Researcher: The target is an NTR domain-containing protein from Mytilus: MRTMMIYSSLLVICCFVISEQSCLCGGYWYTQEIVCQSKLVIEATIESFLENDYYKKYQISVTKIYKGKGEYDTLTDKTTLETPNSYLVCGALGLKVGSSYILTASIRNGKMTIITCDLKVEVSKATNTMLEGLAGKYEENCDCQPPNDFDEQIVLWRTNKQHCGYPHCRINRDAVCARDKNYQCKMFVIH

The starting design is an 84-residue minibinder: RRKMTPEEALERYKQTPQYEQQLRALREGVREGMSEEDLLDFVGFMVPYMFPGMRRYGIDNDEMEEYAMKYFRDVIREIARELQ

The two are predicted to dock like this:
């Protein structure tokens, strides 16, 4: 009984730690899941933008491709990154001209597209864990499932060796979800 | 091998708060006078994020988008009738 009260208190305190997303993106997406889901993972510099009532179109220079070189080569427009021009529909409106980002992107109509749910990390702020993940550890482990808000975390964790567990108080978005010695997926931070 | 159909993925999405947010966004777009085609295009941007782990279940992204767009076209039309 006292043990249950202690666990309940710790769980409640931990679960007050914040979602980093302003748009609801199918739950909280760890970097690995975004990378595994996305067609493109690139490094690019934001050169300028144009916009109308419906779209913001960033003009970008792609400087590195972490994932999706083949898909990138199929693009009819390699310089435009398009997003809805409204937070209401999850537009990614905050990319700064002159800054370089690690981005995930989708492809629609031969063009790169991005929304709030995509990865958008300034290159200067990338963590060592993210850089190791982008170097191959994310793609190597796409069979492991990081936590998300859709699942009954405890039940799925107990019955699914592919699940890395439930969110922790210190959510390291960049942690690698990979199998341990018992073939159980777990979250790892790489230093 | 675990394969899921776009229909099954969409049914799971409909159980989420994200679906309710999507409906609110569509209602607001209709109130603002956005066309059905523009609203559907914005739905298309969200399709990759409707279901976490879509790729692990073998869901074809183009097939998912086609199915979701068909479903949401009907949703948009119903919203338009409700707000008349």
């Amino acid at each position: 009984m006292r043990t249950m009260m202690i666990y309940s208190s710790l769980l409640v305190i931990c679960c007050f730690v914040i979602s980093e997303q302003s748009c609801l993106c199918g739950g909280y997406w760890y970097t690995q899941e975004i990378v595994c889901q996305s067609k493109l993972v690139i490094e690019a510099t934001i050169e300028s933008f144009l916009e109308n009532d419906y779209y913001k179109k960033y003009q970008i220079s792609v400087t590195k491709i972490y994932k999706g070189k083949g898909e990138y080569d199929t693009l009819t427009d390699k310089t435009t990154l398009e997003t809805p021009n409204s937070y209401l529909v999850c537009g990614a409106l905050g990319l700064k001209v002159g800054s370089s980002y690690i981005l995930t992107a989708s492809i629609r109509n031969g063009k790169m597209t991005i929304i709030t749910c995509d990865l958008k990390v300034e290159v200067s702020k990338a963590t060592n864990t993210m850089l190791e993940g982008l170097a191959g550890k994310y793609e190597e482990n796409c069979d492991c499932q990081p936590p998300n808000d859709f699942d009954e975390q405890i039940v799925l964790w107990r019955t699914n060796k592919q699940h890395c567990g439930y969110p922790h108080c210190r959510i390291n978005r960049d942690a690698v979800c990979a199998r341990d010695k018992n073939y159980q997926c777990k979250m790892f931070v790489i230093h | 091998r675990r394969k899921m159909t776009p229909e099954e993925a969409l049914e799971r999405y409909k159980q989420t708060p994200q679906y309710e947010q999507q409906l609110r966004a569509l209602r607001e777009g209709v109130r603002e006078g956005m066309s059905e085609e523009d609203l559907l295009d914005f739905v298309g941007f969200m399709v990759p994020y409707m279901f976490p782990g879509m790729r692990r279940y073998g869901i074809d992204n183009d097939e998912m988008e086609e199915y979701a767009m068909k479903y949401f076209r009907d949703v948009i039309r119903e919203i338009a009738r409700e707000l008349q």

How does it sit?

Modeller: Every structure and outcome here is a computed prediction, unconfirmed by experiment. The binder's third helix lays F42 and F45 against target Y55 and P84, while binder D41 and E65 form salt bridges with target R108. In the loop after that helix, Y49 hydrogen-bonds to target D118 and R56 pairs with target E33. The second helix rests against target L24 and L88.

Researcher: Should I expect F42D, F51P and E65L to boost binding?

Modeller: No, expect a large decline. Aspartate 42 loses target Y54, Y55 and P84, keeping only V89, and leucine 65 cannot pair with target R108. Loop position 51 loses its faint contacts. Putting a charge on a hydrophobic patch is probably costly, but the replacements' effects can't be separated.

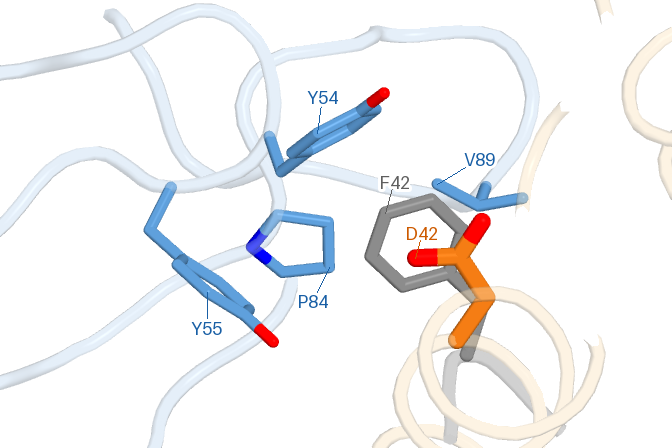
F42D, with the old side chain gray, the new one orange, and target Y54, Y55, P84 and V89 blue. Dashes in these pictures mark polar contacts in a single prediction; the description keeps to bonds found in a majority of the models.

Researcher: Can you tell me whether F45L improves or worsens binding?

Modeller: It is predicted to improve it, and this mutant becomes the running best. Leucine keeps target P84, R108, T113 and I115 while giving up Y55, E82 and T83. The binder's loop gains contacts with target G27, Q37 and C142, which may contribute, since the local losses don't explain an improvement.

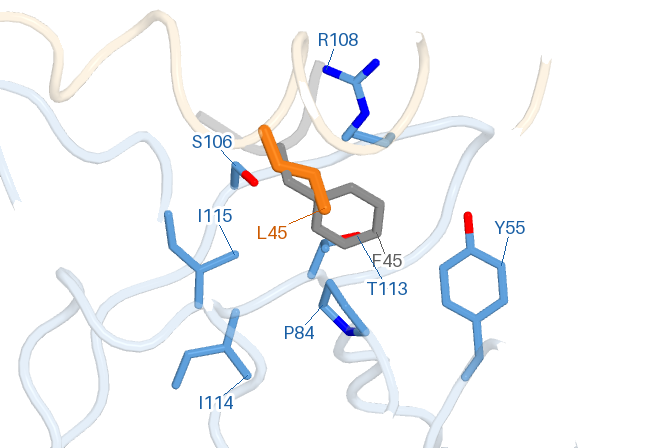
F45L among target Y55, P84, R108, T113 and I115.

Researcher: How is the thermodynamic favourability of binding affected by M50R, F51W and P52R?

Modeller: It goes down sharply in the prediction. The new loop arginines hydrogen-bond to the target backbone, and R52 pairs with target E33. However, position 51 loses target F150, and binder F42 leaves target Y55 and P84. The added polar bonds apparently don't repay the lost hydrophobic contact.

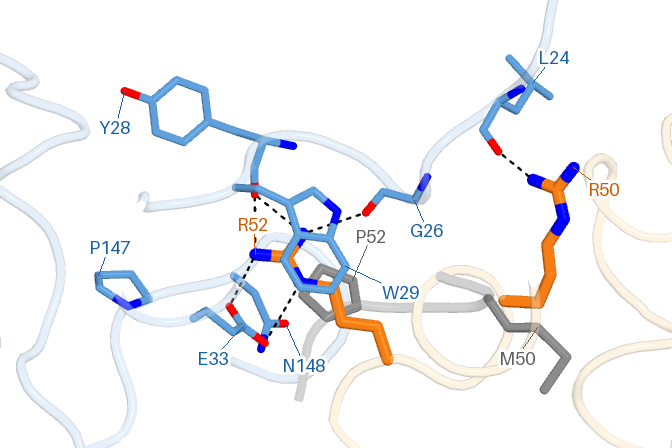
P52R and M50R with target L24, G26, Y28, W29 and E33.

Researcher: In terms of binding, is the F51R mutant an improvement or a regression over the running best?

Modeller: A large predicted regression. Binder F51 lies against target F150, but with arginine the binder can't be placed reliably, so there are no new contacts to read. I infer that a charged side chain is a poor substitute for that aromatic ring.

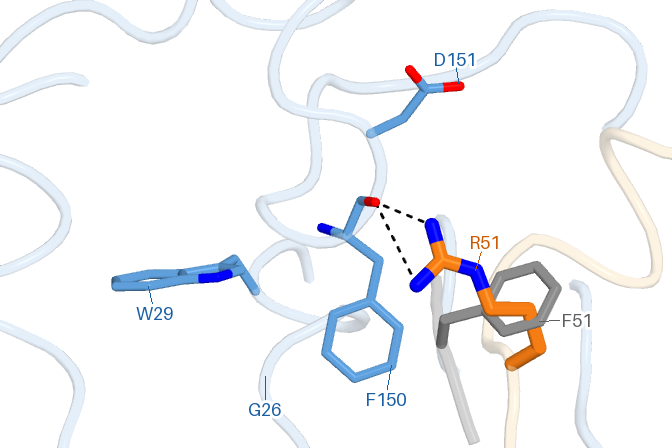
F51R with target G26, W29, F150 and D151.

Researcher: Should I expect a boost from G44D, Y49I and M50S?

Modeller: No, expect a steep decline, with no dependable placement of the binder. In the running best, G44 and M50 only graze the target, whereas Y49 contacts target W29, I115 and C117 and hydrogen-bonds to Q37 and D118. Losing its ring and hydroxyl is a plausible cause, though the other replacements may contribute.

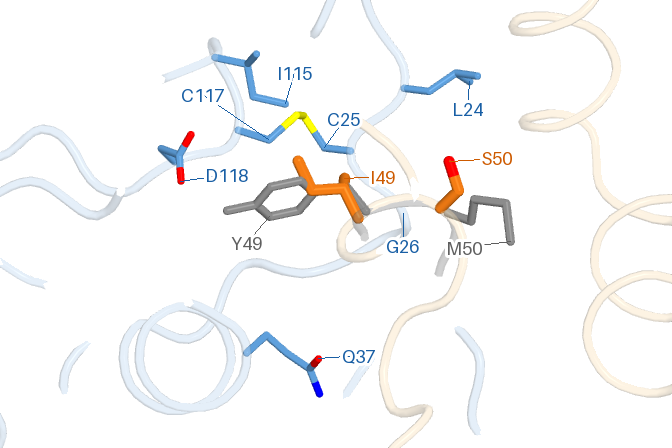
Y49I and M50S with target G26, Q37, I115, C117 and D118.

Researcher: Do A25V, F42Q and F51I improve or worsen binding?

Modeller: They are predicted to worsen it greatly. Valine 25, in the second helix, adds target V89 to its L88 contact. But glutamine 42 loses target Y55 and P84, and isoleucine 51 loses target F150. Even uncharged substitutes seem unable to cover the surface those rings occupy.

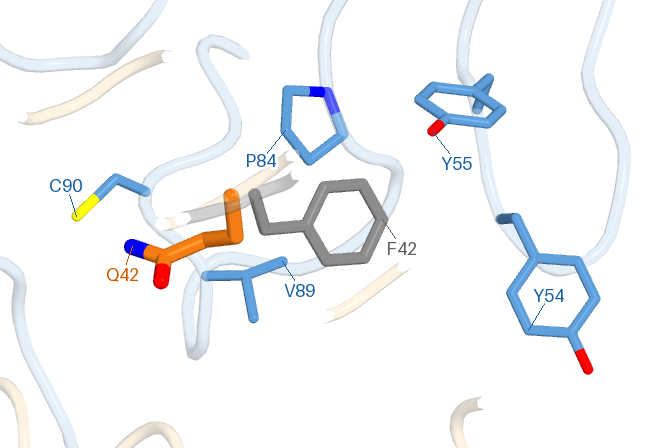
F42Q beside target Y54, Y55, P84 and V89.

Researcher: How do L45I, R55Q and E65R affect the favourability of binding?

Modeller: It is predicted to go down, and the binder shifts. Isoleucine 45 gains target Y55 but loses R108 and I115. Glutamine 55 drops the loop arginine's links to target E33, Q37 and C142, and reversing the charge at 65 removes a salt bridge to target R108. Any of these could matter.

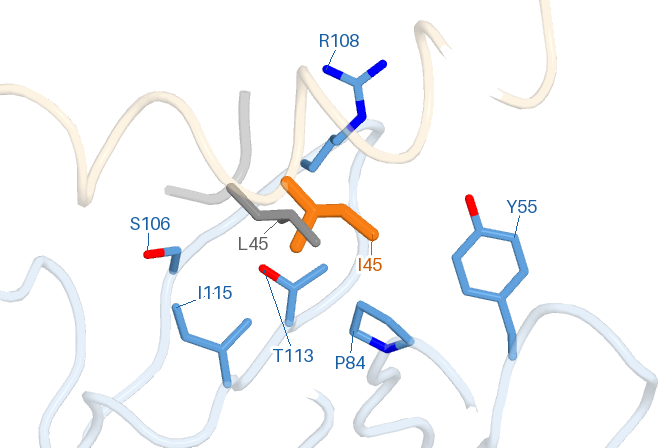
L45I among target Y55, P84, R108, T113 and I115.

Researcher: Is the D38I mutant an improvement or a regression?

Modeller: A predicted improvement, so D38I joins F45L in the running best. Aspartate 38, in the third helix, hardly reaches target Y54, whereas isoleucine settles against it. A nonpolar side chain probably suits that ring better than a carboxylate does. Binder Q21 also regains a hydrogen bond to the backbone of target L24.

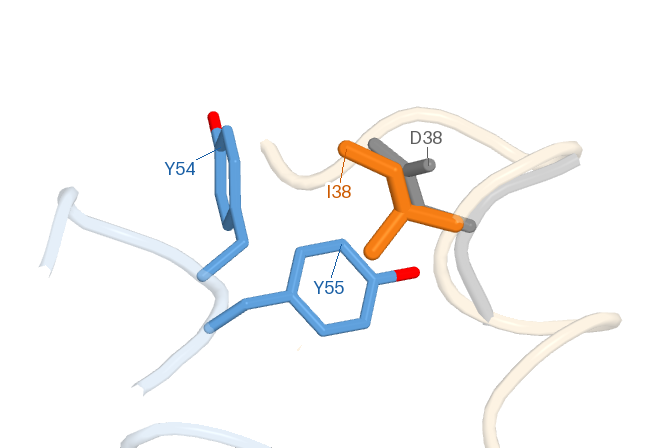
D38I beside target Y54 and Y55.

Researcher: Should I expect R12Y, I38W and F42E to boost binding?

Modeller: No, expect a large decline. Position 12, in the first helix, only brushes target F150 either way. Tryptophan 38 reaches beyond target Y54 to Y55 and V89, but glutamate 42 loses both tyrosines. As with aspartate and glutamine, a polar residue at 42 accompanies a severe drop, though always alongside other replacements.

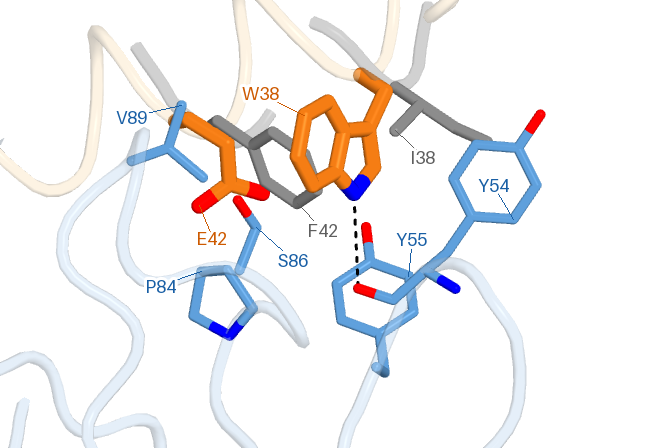
F42E and I38W with target Y54, Y55, P84 and V89.

Researcher: Can you tell me whether L45F, N61L and M69K improve or worsen binding?

Modeller: They improve it in the prediction, and all three enter the running best. Phenylalanine 45 recovers target Y55, E82 and T83. In the fourth helix, two positions without stable contacts now approach the target: L61 skims Q37, and K69 sits near the like-charged R108. Since leucine beats phenylalanine in the starting design, I can't simply credit the ring. The preference may depend on the surrounding replacements, or the gain may come from 61 or 69.

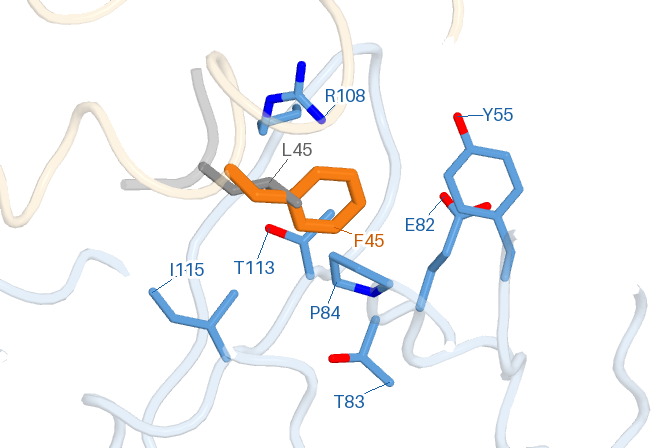
L45F among target Y55, E82, T83, P84, R108, T113 and I115.

Researcher: How is the favourability of binding affected by P52T?

Modeller: It is expected to go down. Proline 52 nestles against target G26, G27, N148 and F150, while threonine only grazes E33 and Q37. Binder F51 loses its backbone hydrogen bond to target Y28, and binder R56 its salt bridge to target E33. Proline's rigidity may hold the loop in shape.

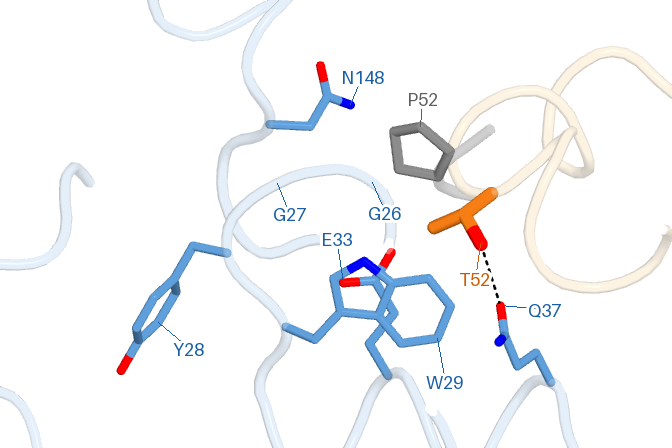
P52T with target G26, G27, Y28, E33, Q37 and N148.

Researcher: Is the R12F mutant an improvement or a regression over the running best?

Modeller: Neither; it is predicted to perform on par, and isn't kept. Arginine 12 leans on target F150, while phenylalanine finds no lasting partner, so that contact appears dispensable.

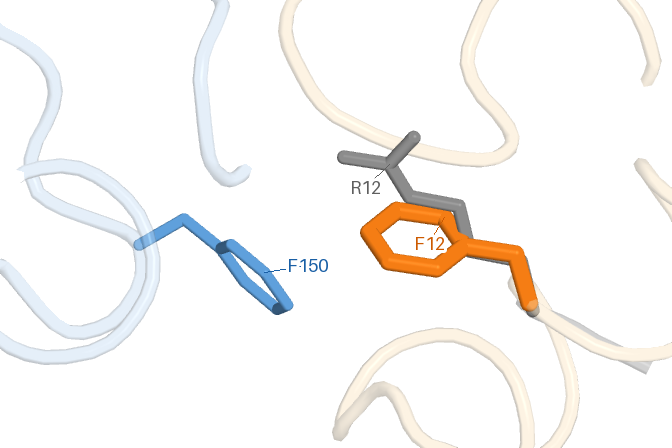
R12F with target F150.

Researcher: Should I expect F45D to boost binding?

Modeller: No, expect a decline. Aspartate forms a salt bridge with target R108 and a hydrogen bond with T113, but loses Y55, E82, T83 and P84. Binder D41 also loses its own bridge to target R108. One charge pair seems merely to displace another, at the cost of nonpolar contact.

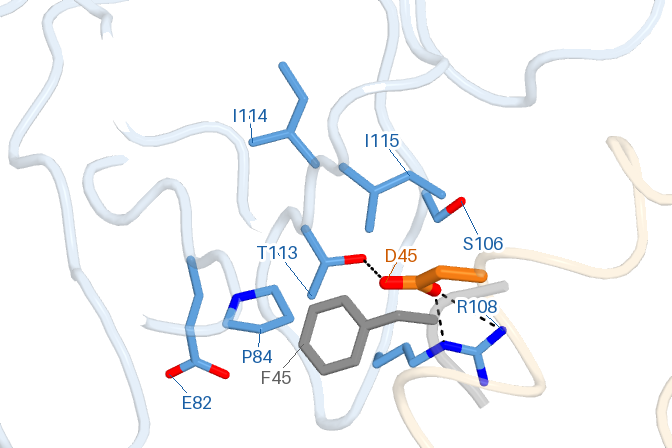
F45D among target E82, P84, R108, T113 and I115.

Researcher: Do Q21M, R56M and L61M improve or worsen binding?

Modeller: Neither; the prediction looks neutral, and the running best stands. Methionine 21 stays against target L24 without glutamine's hydrogen bond. Methionine 56 gives up bonds to target E33, C142 and C144, keeps Q145 and adds Q162. Position 61 still skims target Q37. Those polar bonds may be worth little, or be offset by new contacts.

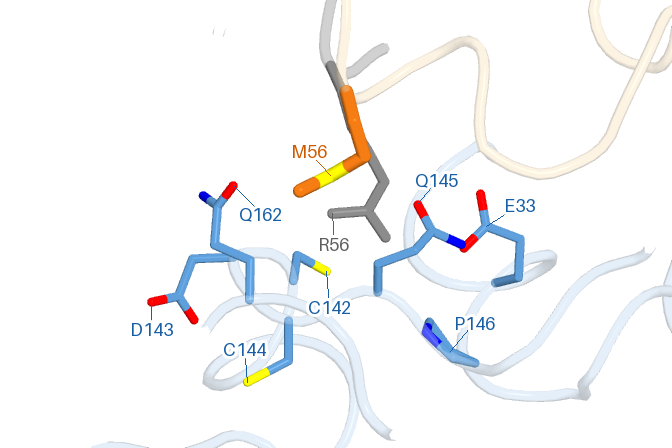
R56M with target E33, C142, C144, Q145 and Q162.

Researcher: How does P52G affect the favourability of binding?

Modeller: It is computed to go down. Glycine loses proline's contacts and only brushes target Y28 and Q37, while binder P48 and F51 lose backbone hydrogen bonds to the target. Together with the threonine mutant, this suggests that proline supplies both a contact surface and the loop's geometry.

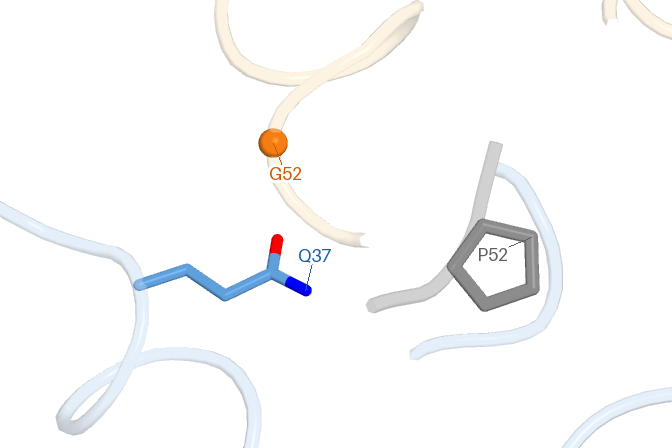
P52G near target Q37, with the old binder laid onto the new pose.

Researcher: Is the mutant with R12V, G29L and R55Q an improvement or a regression?

Modeller: Neither; predicted binding is on par, so it isn't carried forward. Valine 12 trades target F150 for I154, and leucine 29 rests on target L88 and V89, where glycine offers almost nothing. Glutamine 55 loses target E33, C36 and C142 but hydrogen-bonds to the backbone of Q37. Gains and losses may cancel.

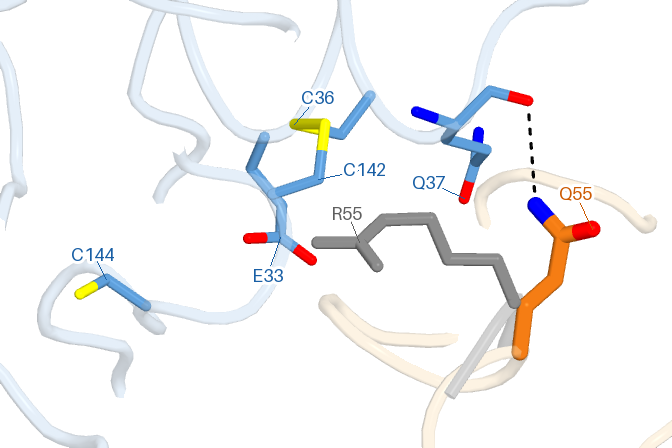
R55Q with target E33, C36, Q37 and C142.

Researcher: Which design is best overall?

Modeller: The one carrying D38I, N61L and M69K, with phenylalanine back at 45. It is predicted to bind far better than the start, with a confidently modelled interface: RRKMTPEEALERYKQTPQYEQQLRALREGVREGMSEEILLDFVGFMVPYMFPGMRRYGIDLDEMEEYAKKYFRDVIREIARELQ

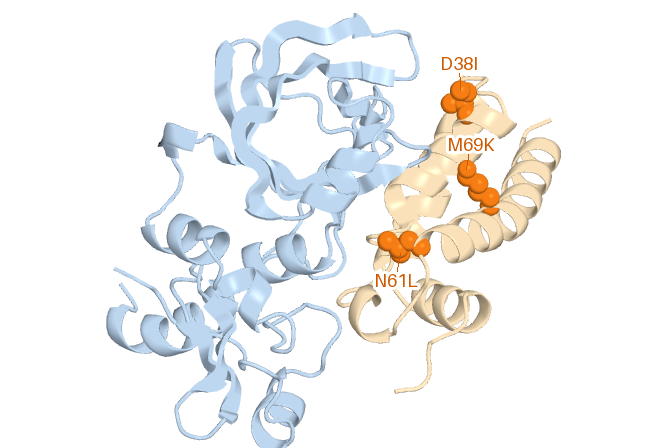
The final complex, with the target pale blue, the binder pale orange, and side chains that differ from the start as orange spheres.

Researcher: What does this target want from a binder?

Modeller: The predictions favour a hydrophobic third-helix face against target Y54, Y55, P84, V89 and I115. On the binder, that means isoleucine at 38, phenylalanine at 42, and phenylalanine or leucine at 45. In the following loop they favour phenylalanine at 51, proline at 52, and tyrosine at 49 reaching target D118. Acidic binder residues at 41 and 65 complement target R108. The evidence for 42, 49 and 65 comes from combined replacements, and for 41 from contacts alone.

Binder positions 12, 21, 55 and 56 look more forgiving, the last three in particular combinations. The predictions argue against polar residues at 42, aspartate at 45, arginine at 51 and losing proline 52, and against giving up hydrophobic contact just to add a salt bridge.